Minibinder design review: putative pre-16S rRNA nuclease

The target is a putative pre-16S rRNA nuclease from Bacillota.

Target sequence: MKGNLIGIDLGSKYVGLSISDDLGAFAHPLTTIYYKNQSQVINEILDLASEHGATGFVVGIPKNMDGTLGESGMRCMRFAKRLENRSGLPVVLWDERLTTSQAEREMIGLGKSRRKRRSSIDEAAAVLILENYLRNLGNIEQE

Starting binder sequence: QTLLDLQLDRIQYYIDRLRQLAREGIAAGGEERDEKEEQFIAALILLVAATPNYIEDAIKAIRAQ

Structure prediction before any mutation:
Amino acid sequence: MKGNLIGIDLGSKYVGLSISDDLGAFAHPLTTIYYKNQSQVINEILDLASEHGATGFVVGIPKNMDGTLGESGMRCMRFAKRLENRSGLPVVLWDERLTTSQAEREMIGLGKSRRKRRSSIDEAAAVLILENYLRNLGNIEQE
Amino acid sequence: QTLLDLQLDRIQYYIDRLRQLAREGIAAGGEERDEKEEQFIAALILLVAATPNYIEDAIKAIRAQ
């Protein structure tokens, strides 16, 4: 997929965003959105997508160890469907278990548990989601 | 390789950023210190993620010789 992609870490209170570089190889922190309701978050993401010329989205989806979806995963799936409908752009759900190490997950958890705002941590998580997708993009296309 | 150079540049950027954030956080107090700590942890997460990717890609490039 050509063009800048937006990575999304859909938290309960904050939504972390990242954006891919012009090379499509790396991601950078973009911003954090306070989650008031789904429509509000999607509207803000659509504004950012227009501003940056985004061509698609990558939403991190948490899955159980056995590959099933919990409440958080189902929430991400519903969010992704609405974002795709509202944007008219492709949305990829990316399994965080496959591309995030245990050490990275522990550091993200530590940062989130110790902070009232945690905007920088949410953006870092969104960078990991997007970069992991970009790194594995060849495998998806070959399948 | 240009991609390997870019990966090393990113790793170096995060190392430099960690050094700066640690210095600033030690000097700061109150909410400013909390903000620097948060930024430090975020930069550390990104450095830890970038390093194995570089190593894997560098080894693949060496093996391709």

All structures and binding effects described here are computed by a model rather than measured.

1. The first candidate, A42I, enlarges an alanine on binder helix 2 that rests against target Ser120 and Ile121. Predicted affinity falls sharply, so the starting design stays. The model cannot place the variant reliably; isoleucine probably needs more room than this close approach allows.

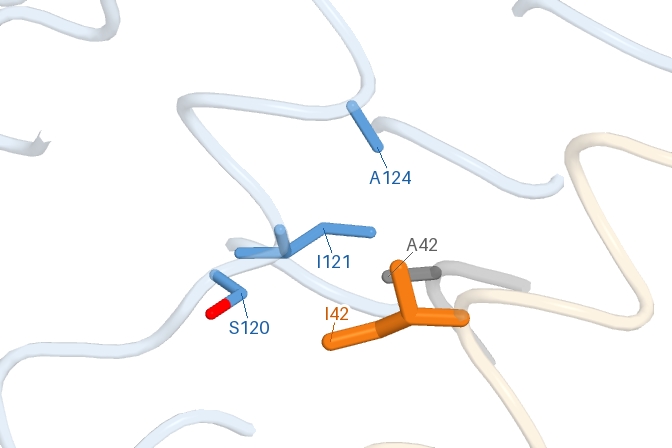
A42I beside target Ser120, Ile121 and Ala124, with the old side chain gray, the new one orange and target residues blue. The close-ups each come from a single predicted structure, whose polar contacts are dashed; the text follows the consensus of the predictions, so the two can differ.

2. L3E/Q39F changes a helix 1 leucine lying on target Phe26 and a helix 2 glutamine that grazes target Ser120. Per the model, the pair greatly lowers affinity, and it is dropped. No dependable complex emerges, leaving either the added charge or the added bulk as a possible cause.

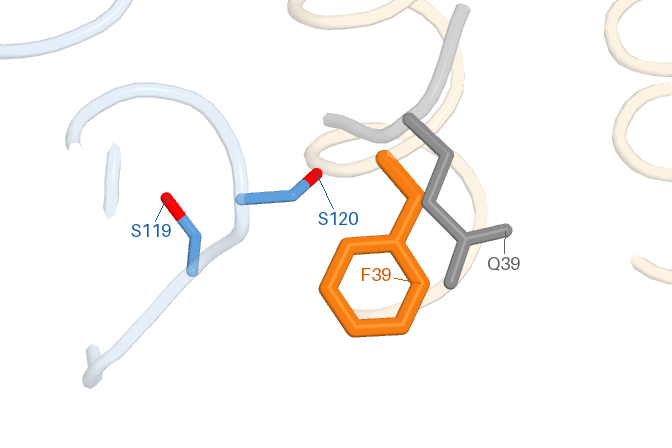
Q39F with target Ser119 and Ser120.

3. L3Y/N53Q replaces the same leucine and a helix 2 asparagine that hydrogen-bonds to target Arg135. The variant's predicted affinity is maintained, and neither swap is kept. Tyrosine still meets target Phe26, while glutamine touches Arg135 without the hydrogen bond, suggesting that bond is dispensable.

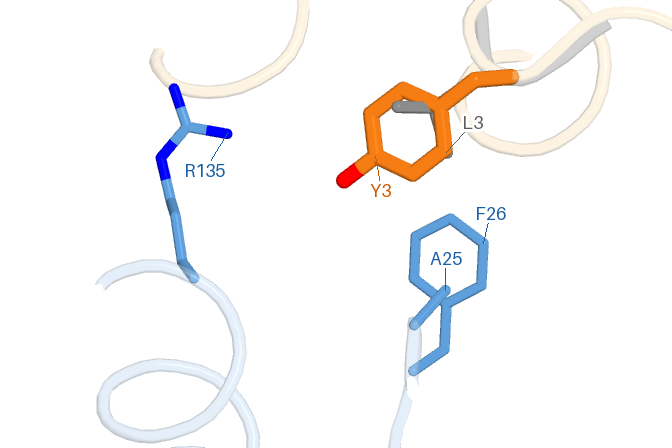
L3Y with target Ala25, Phe26 and Arg135.

4. L6F/E38Y makes two binder positions aromatic: Leu6, which contacts target Phe26, and Glu38, which hydrogen-bonds to the target backbone from Arg118 to Ser120. Modelled binding is far weaker than that of the best design so far, which stands. The binder's placement becomes uncertain, perhaps because one or both rigid rings fit poorly.

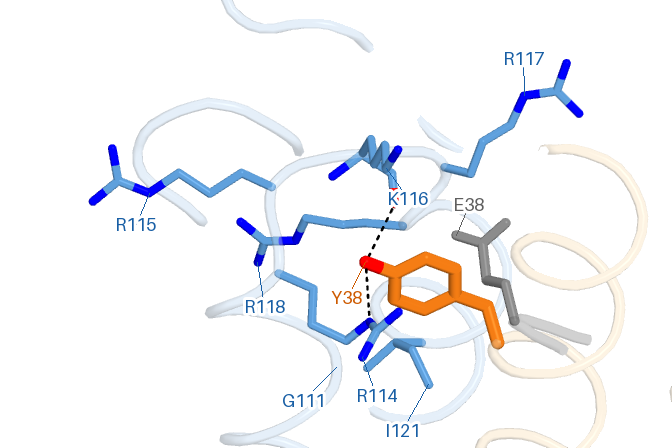
E38Y near target Arg114 through Arg118 and Ile121.

5. D34Y replaces a helix 2 aspartate with no persistent target contact. The affinity prediction is essentially flat, and the swap is set aside. Tyrosine finds no partner either, and binder Glu38 loses its hydrogen bond to the target Ser120 backbone at little apparent cost.

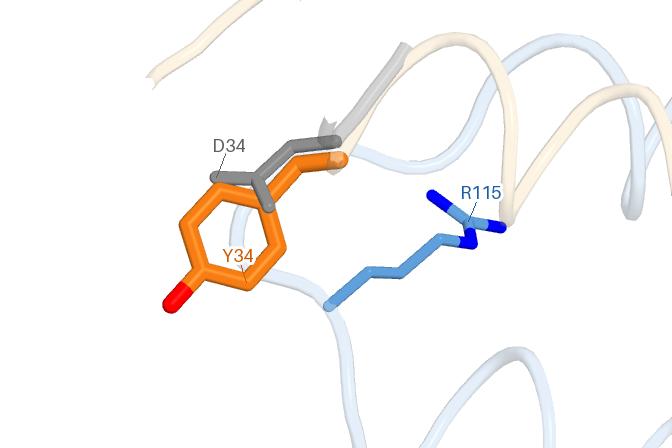
D34Y with target Arg115.

6. L44R/I45V alters the middle of binder helix 2, where Leu44 touches target Met107 and Ile45 sits among target Met107, Ile108, Ile121 and Leu128. The model expects little change in affinity, and the pair is not adopted. Arginine still contacts Met107, plausibly through its hydrocarbon stem, and the smaller valine retains all of isoleucine's partners except Ile121.

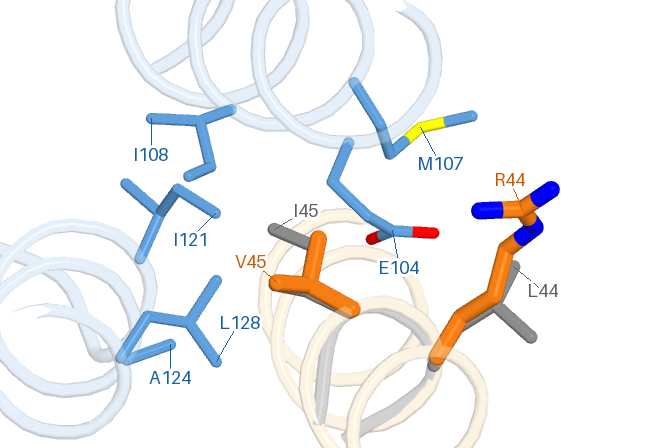
L44R/I45V with target Met107, Ile108, Ile121 and Leu128.

7. Q7M exchanges a helix 1 glutamine lying against target Phe26 for methionine. The variant's computed affinity decreases steeply, so glutamine stays. There is no trustworthy bound structure to explain the loss, though the polar amide may matter.

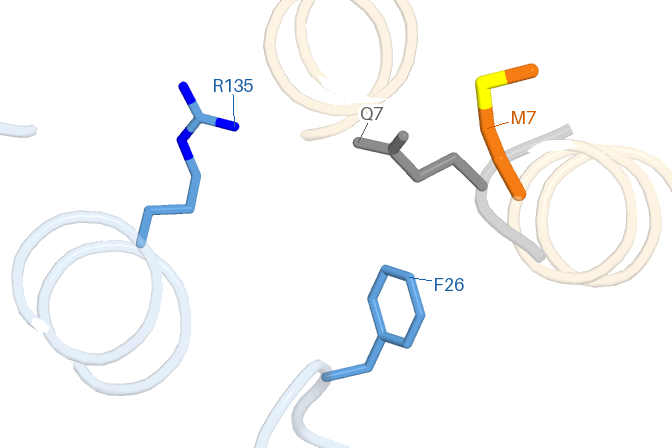
Q7M with target Phe26 and Arg135.

8. L6T/E56W changes binder Leu6, on target Phe26, and binder Glu56, which forms a salt bridge with target Arg135. Binding is predicted to be weaker than for the best design so far, and both swaps are dropped. Threonine keeps the Phe26 contact, but tryptophan only brushes Arg135. Losing that polar interaction may hurt, as may threonine's smaller nonpolar surface.

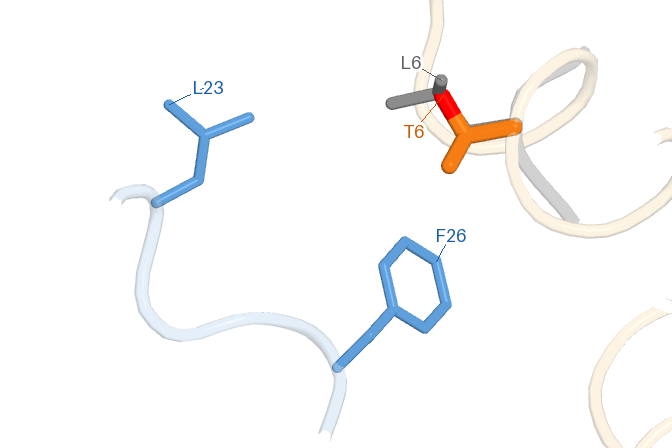
L6T with target Leu23 and Phe26.

9. E37D/D57Q alters two salt bridges from binder helix 2: Glu37 to target Arg114, and Asp57 to target Arg135. Predicted affinity goes down, and the pair is discarded. Binder Asp37 preserves its bridge, but Gln57 disengages and Glu38 loses some hydrogen bonds to the target backbone. These losses seem to outweigh new nonpolar contacts elsewhere.

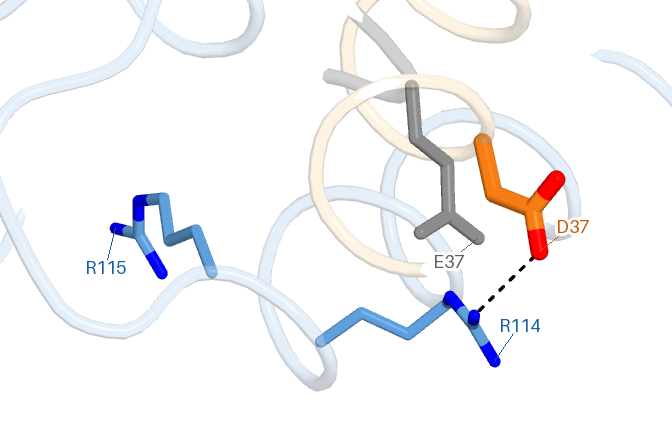
E37D with target Arg114 and Arg115.

10. E37A/N53E removes the glutamate paired with target Arg114 and puts an acid in place of the asparagine bonded to target Arg135. According to the model, this lowers affinity, so neither swap stays. Alanine makes no lasting contact, and binder Glu53 lands near target Glu131. The missing bridge and repulsion between the acids could both contribute.

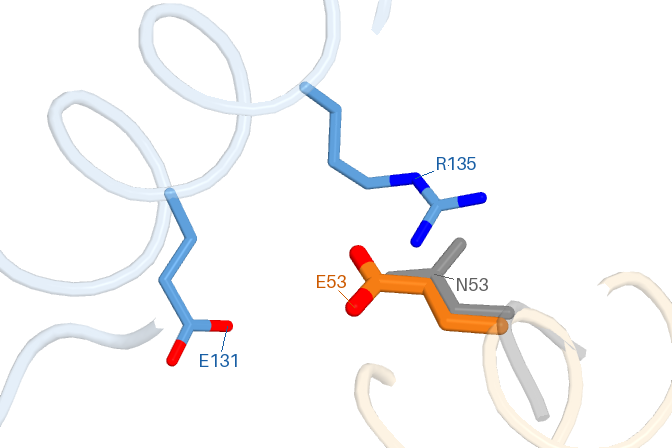
N53E with target Glu131 and Arg135.

11. V48R puts arginine in place of a helix 2 valine touching target Met107. The variant's expected affinity holds steady, and valine is retained. Arginine leans on target Ala103 instead. Elsewhere, binder Glu35 pairs with target Arg117 while binder Glu38 loses hydrogen bonds, changes that may cancel.

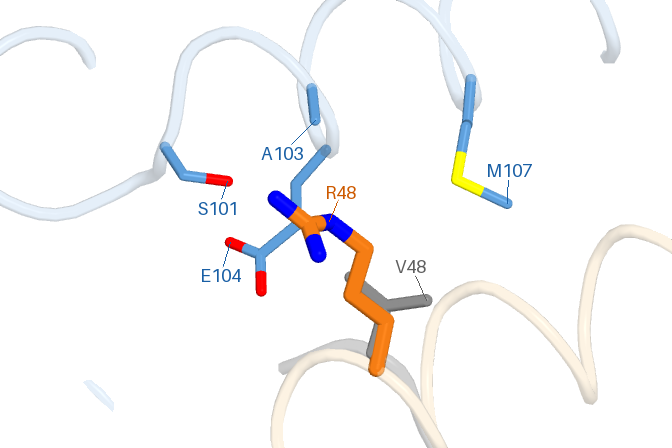
V48R with target Ala103, Glu104 and Met107.

12. D34P/E37G replaces the binder's unengaged Asp34 and its Glu37, the partner of target Arg114. Computed binding falls below that of the best design so far, still the starting sequence. Neither new residue holds onto the target, so the salt bridge disappears. Proline and glycine also tend to destabilize helices, which may add to the cost.

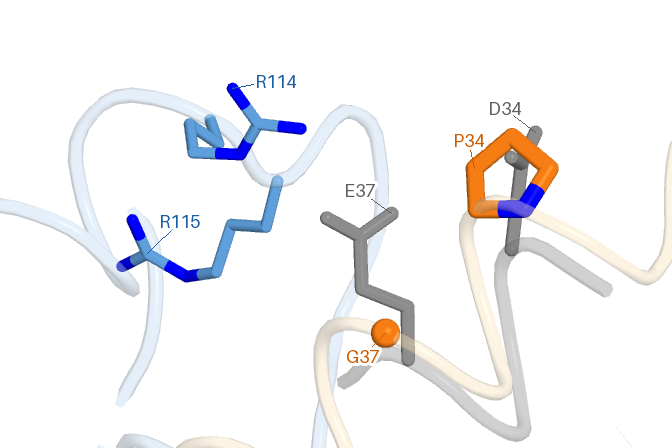
D34P/E37G with target Arg114 and Arg115.

13. E38D/I41L shortens the glutamate that binds the target backbone at Arg118 to Ser120 and reshapes a helix 2 isoleucine touching target Ile121. Predicted affinity rises, making this the best design so far. Binder Asp38 trades those hydrogen bonds for a salt bridge with target Arg114, and binder Leu41 reaches target Leu110 as well as Ile121. Binder Glu31 also pairs with target Arg117. Better charge matching, broader packing or both could explain the gain.

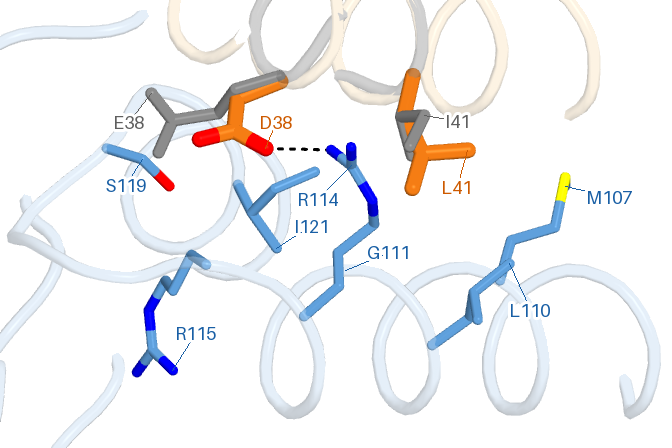
E38D/I41L with target Leu110, Arg114, Ser119 and Ile121.

14. On that background, L6R/N53W replaces the leucine on target Phe26 and the asparagine bonded to target Arg135. Per the model, the pair boosts affinity, and both swaps carry forward. Binder Arg6 keeps the Phe26 contact and adds a salt bridge to target Asp21. Binder Trp53 spreads across target Leu128, Glu131, Asn132 and Arg135, hydrogen-bonding to Asn132 and, through its own backbone, to Arg135. Each combines packing with a polar interaction, so either could drive the improvement.

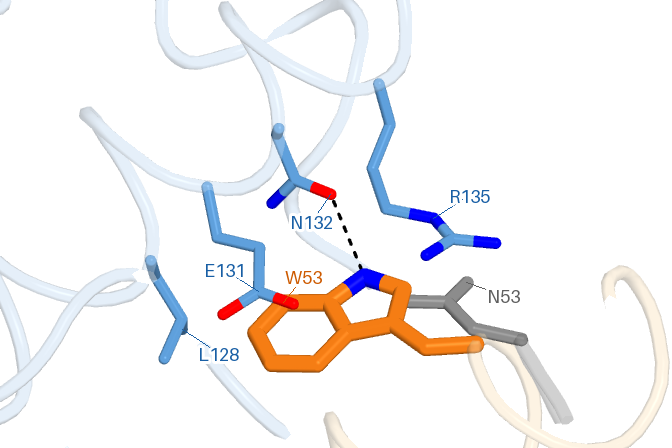
N53W with target Leu128, Glu131, Asn132 and Arg135.

15. E56Q/K60T removes two charges late in binder helix 2: Glu56, paired with target Arg135, and Lys60, now hydrogen-bonded to target Asn139. The variant's predicted affinity decreases greatly, and it is rejected. Both positions lose contact, and binder Trp53 lets go of target Asn132, suggesting that this whole end of the interface loosens.

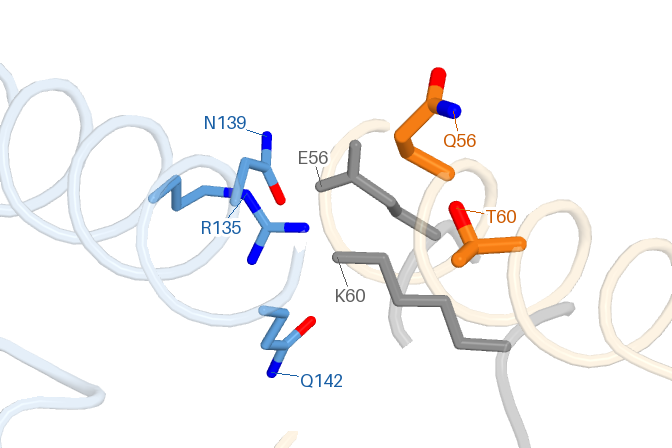
E56Q/K60T with target Arg135, Asn139 and Gln142.

16. R10N/L41F edits both helices. Binder Arg10 contacts target Phe26, the Ala27 backbone and the Glu131 carboxylate, while binder Leu41 sits against target Met107, Leu110 and Ile121. Modelled binding is much weaker than that of the best design so far, so both swaps are dropped. Asparagine scarcely reaches Phe26 and loses the polar links. Phenylalanine shifts toward target Gly111, and binder Asp38 loses its bridge to target Arg114. Lost reach at one site and excess bulk at the other are both plausible causes.

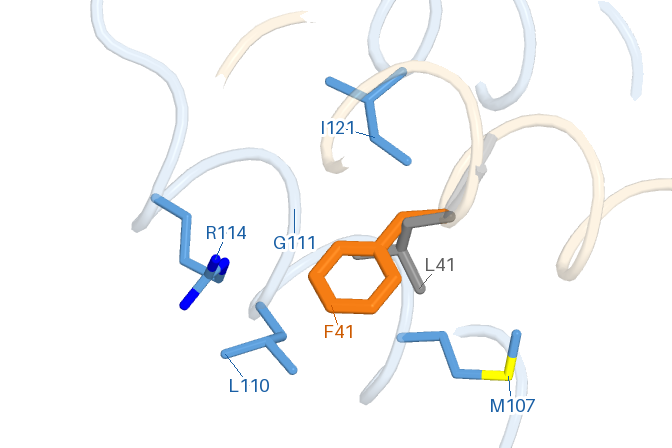
L41F with target Met107, Leu110, Gly111 and Ile121.

17. D34T/K60Y changes an aspartate that now skims target Arg114 and Lys116, along with the lysine bonded to target Asn139. The affinity prediction plunges, and the pair is discarded. The model settles on no reliable arrangement, so contacts cannot show which swap is responsible.

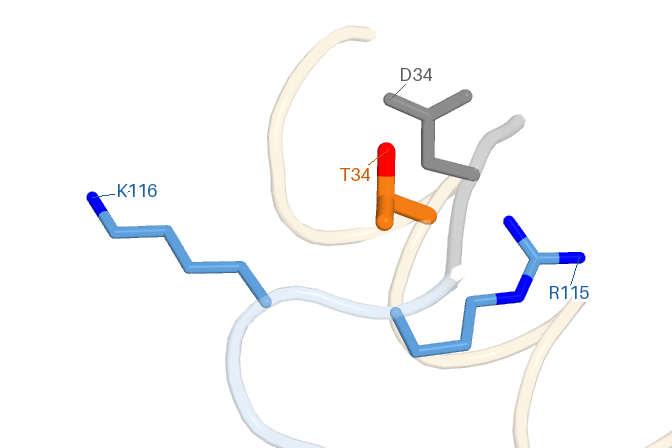
D34T with target Arg115 and Lys116.

18. P52K replaces a helix 2 proline that has no stable target contact. The model predicts higher affinity, and the swap joins the best design so far. Lysine forms a salt bridge with target Glu104 and a hydrogen bond to the target Thr99 backbone. Its reach and charge probably explain the gain, despite a lost bridge between binder Glu35 and target Arg117; removing proline may also help the helix.

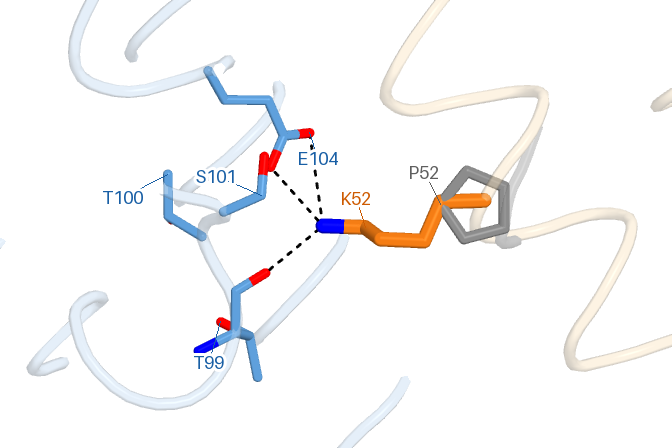
P52K with target Thr99, Thr100, Ser101 and Glu104.

19. E56Q, alone this time, neutralizes the glutamate paired with target Arg135. Predicted binding is on par with the best design so far, which is retained. Glutamine hydrogen-bonds to Arg135, apparently an adequate substitute. This points toward K60T, or the combination, as the problem in candidate 15, although the background now includes P52K.

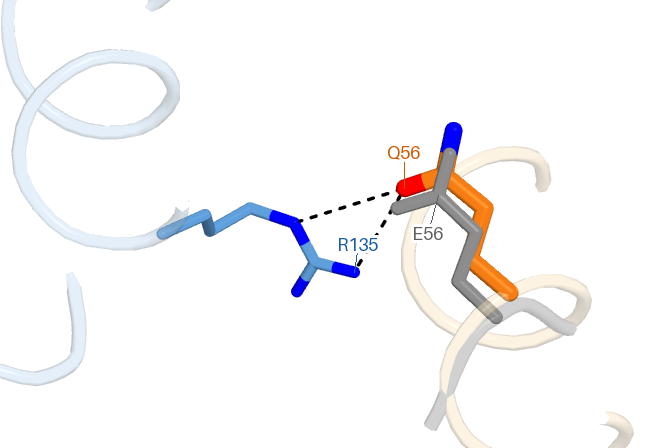
E56Q with target Arg135.

The best design overall is candidate 18, which carries L6R/E38D/I41L/P52K/N53W and is predicted to bind far more strongly than the start, with a confidently modelled interface.

Final binder sequence: QTLLDRQLDRIQYYIDRLRQLAREGIAAGGEERDEKEDQFLAALILLVAATKWYIEDAIKAIRAQ

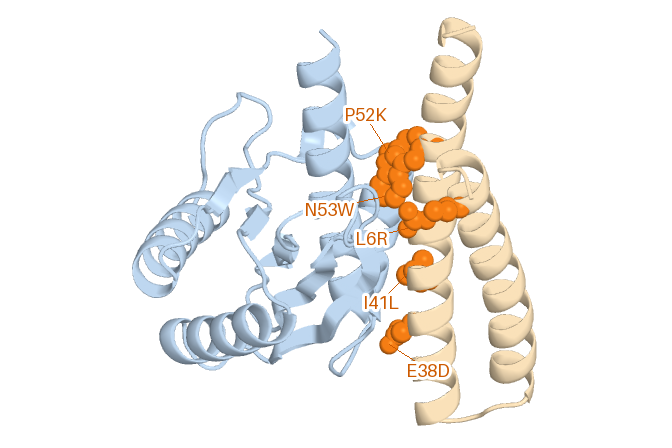
The final complex, with the target pale blue, the binder pale orange and side chains that differ from the start as orange spheres.

The predictions favor a nonpolar middle on binder helix 2, where Leu41, Ile45, Leu46 and Ala49 cover a target patch around Met107, Ile121, Ala124 and Leu128. Binder position 42 appears to need a small side chain, while positions 44 and 48 can tolerate arginine.

Around that core, they favor matched charges: binder acids at 31, 34, 37 and 38 facing the target's basic stretch from Arg114 to Arg117, lysine at 52 for target Glu104, and aspartate at 57 plus glutamate or glutamine at 56 for target Arg135. Tryptophan at 53 and lysine at 60 complete that end, though the evidence for them, as for most of the acids, comes from paired swaps. On helix 1, binder Arg6, Gln7 and Arg10 lie against target Phe26, with the arginines also reaching target Asp21 and Glu131.

The predictions argue against isoleucine at binder position 42 and methionine at 7. Less directly, they discourage aromatics at 38 or 41, an acid at 53, shortening binder Arg10, and stripping the polar contacts from positions 37, 57 or 60.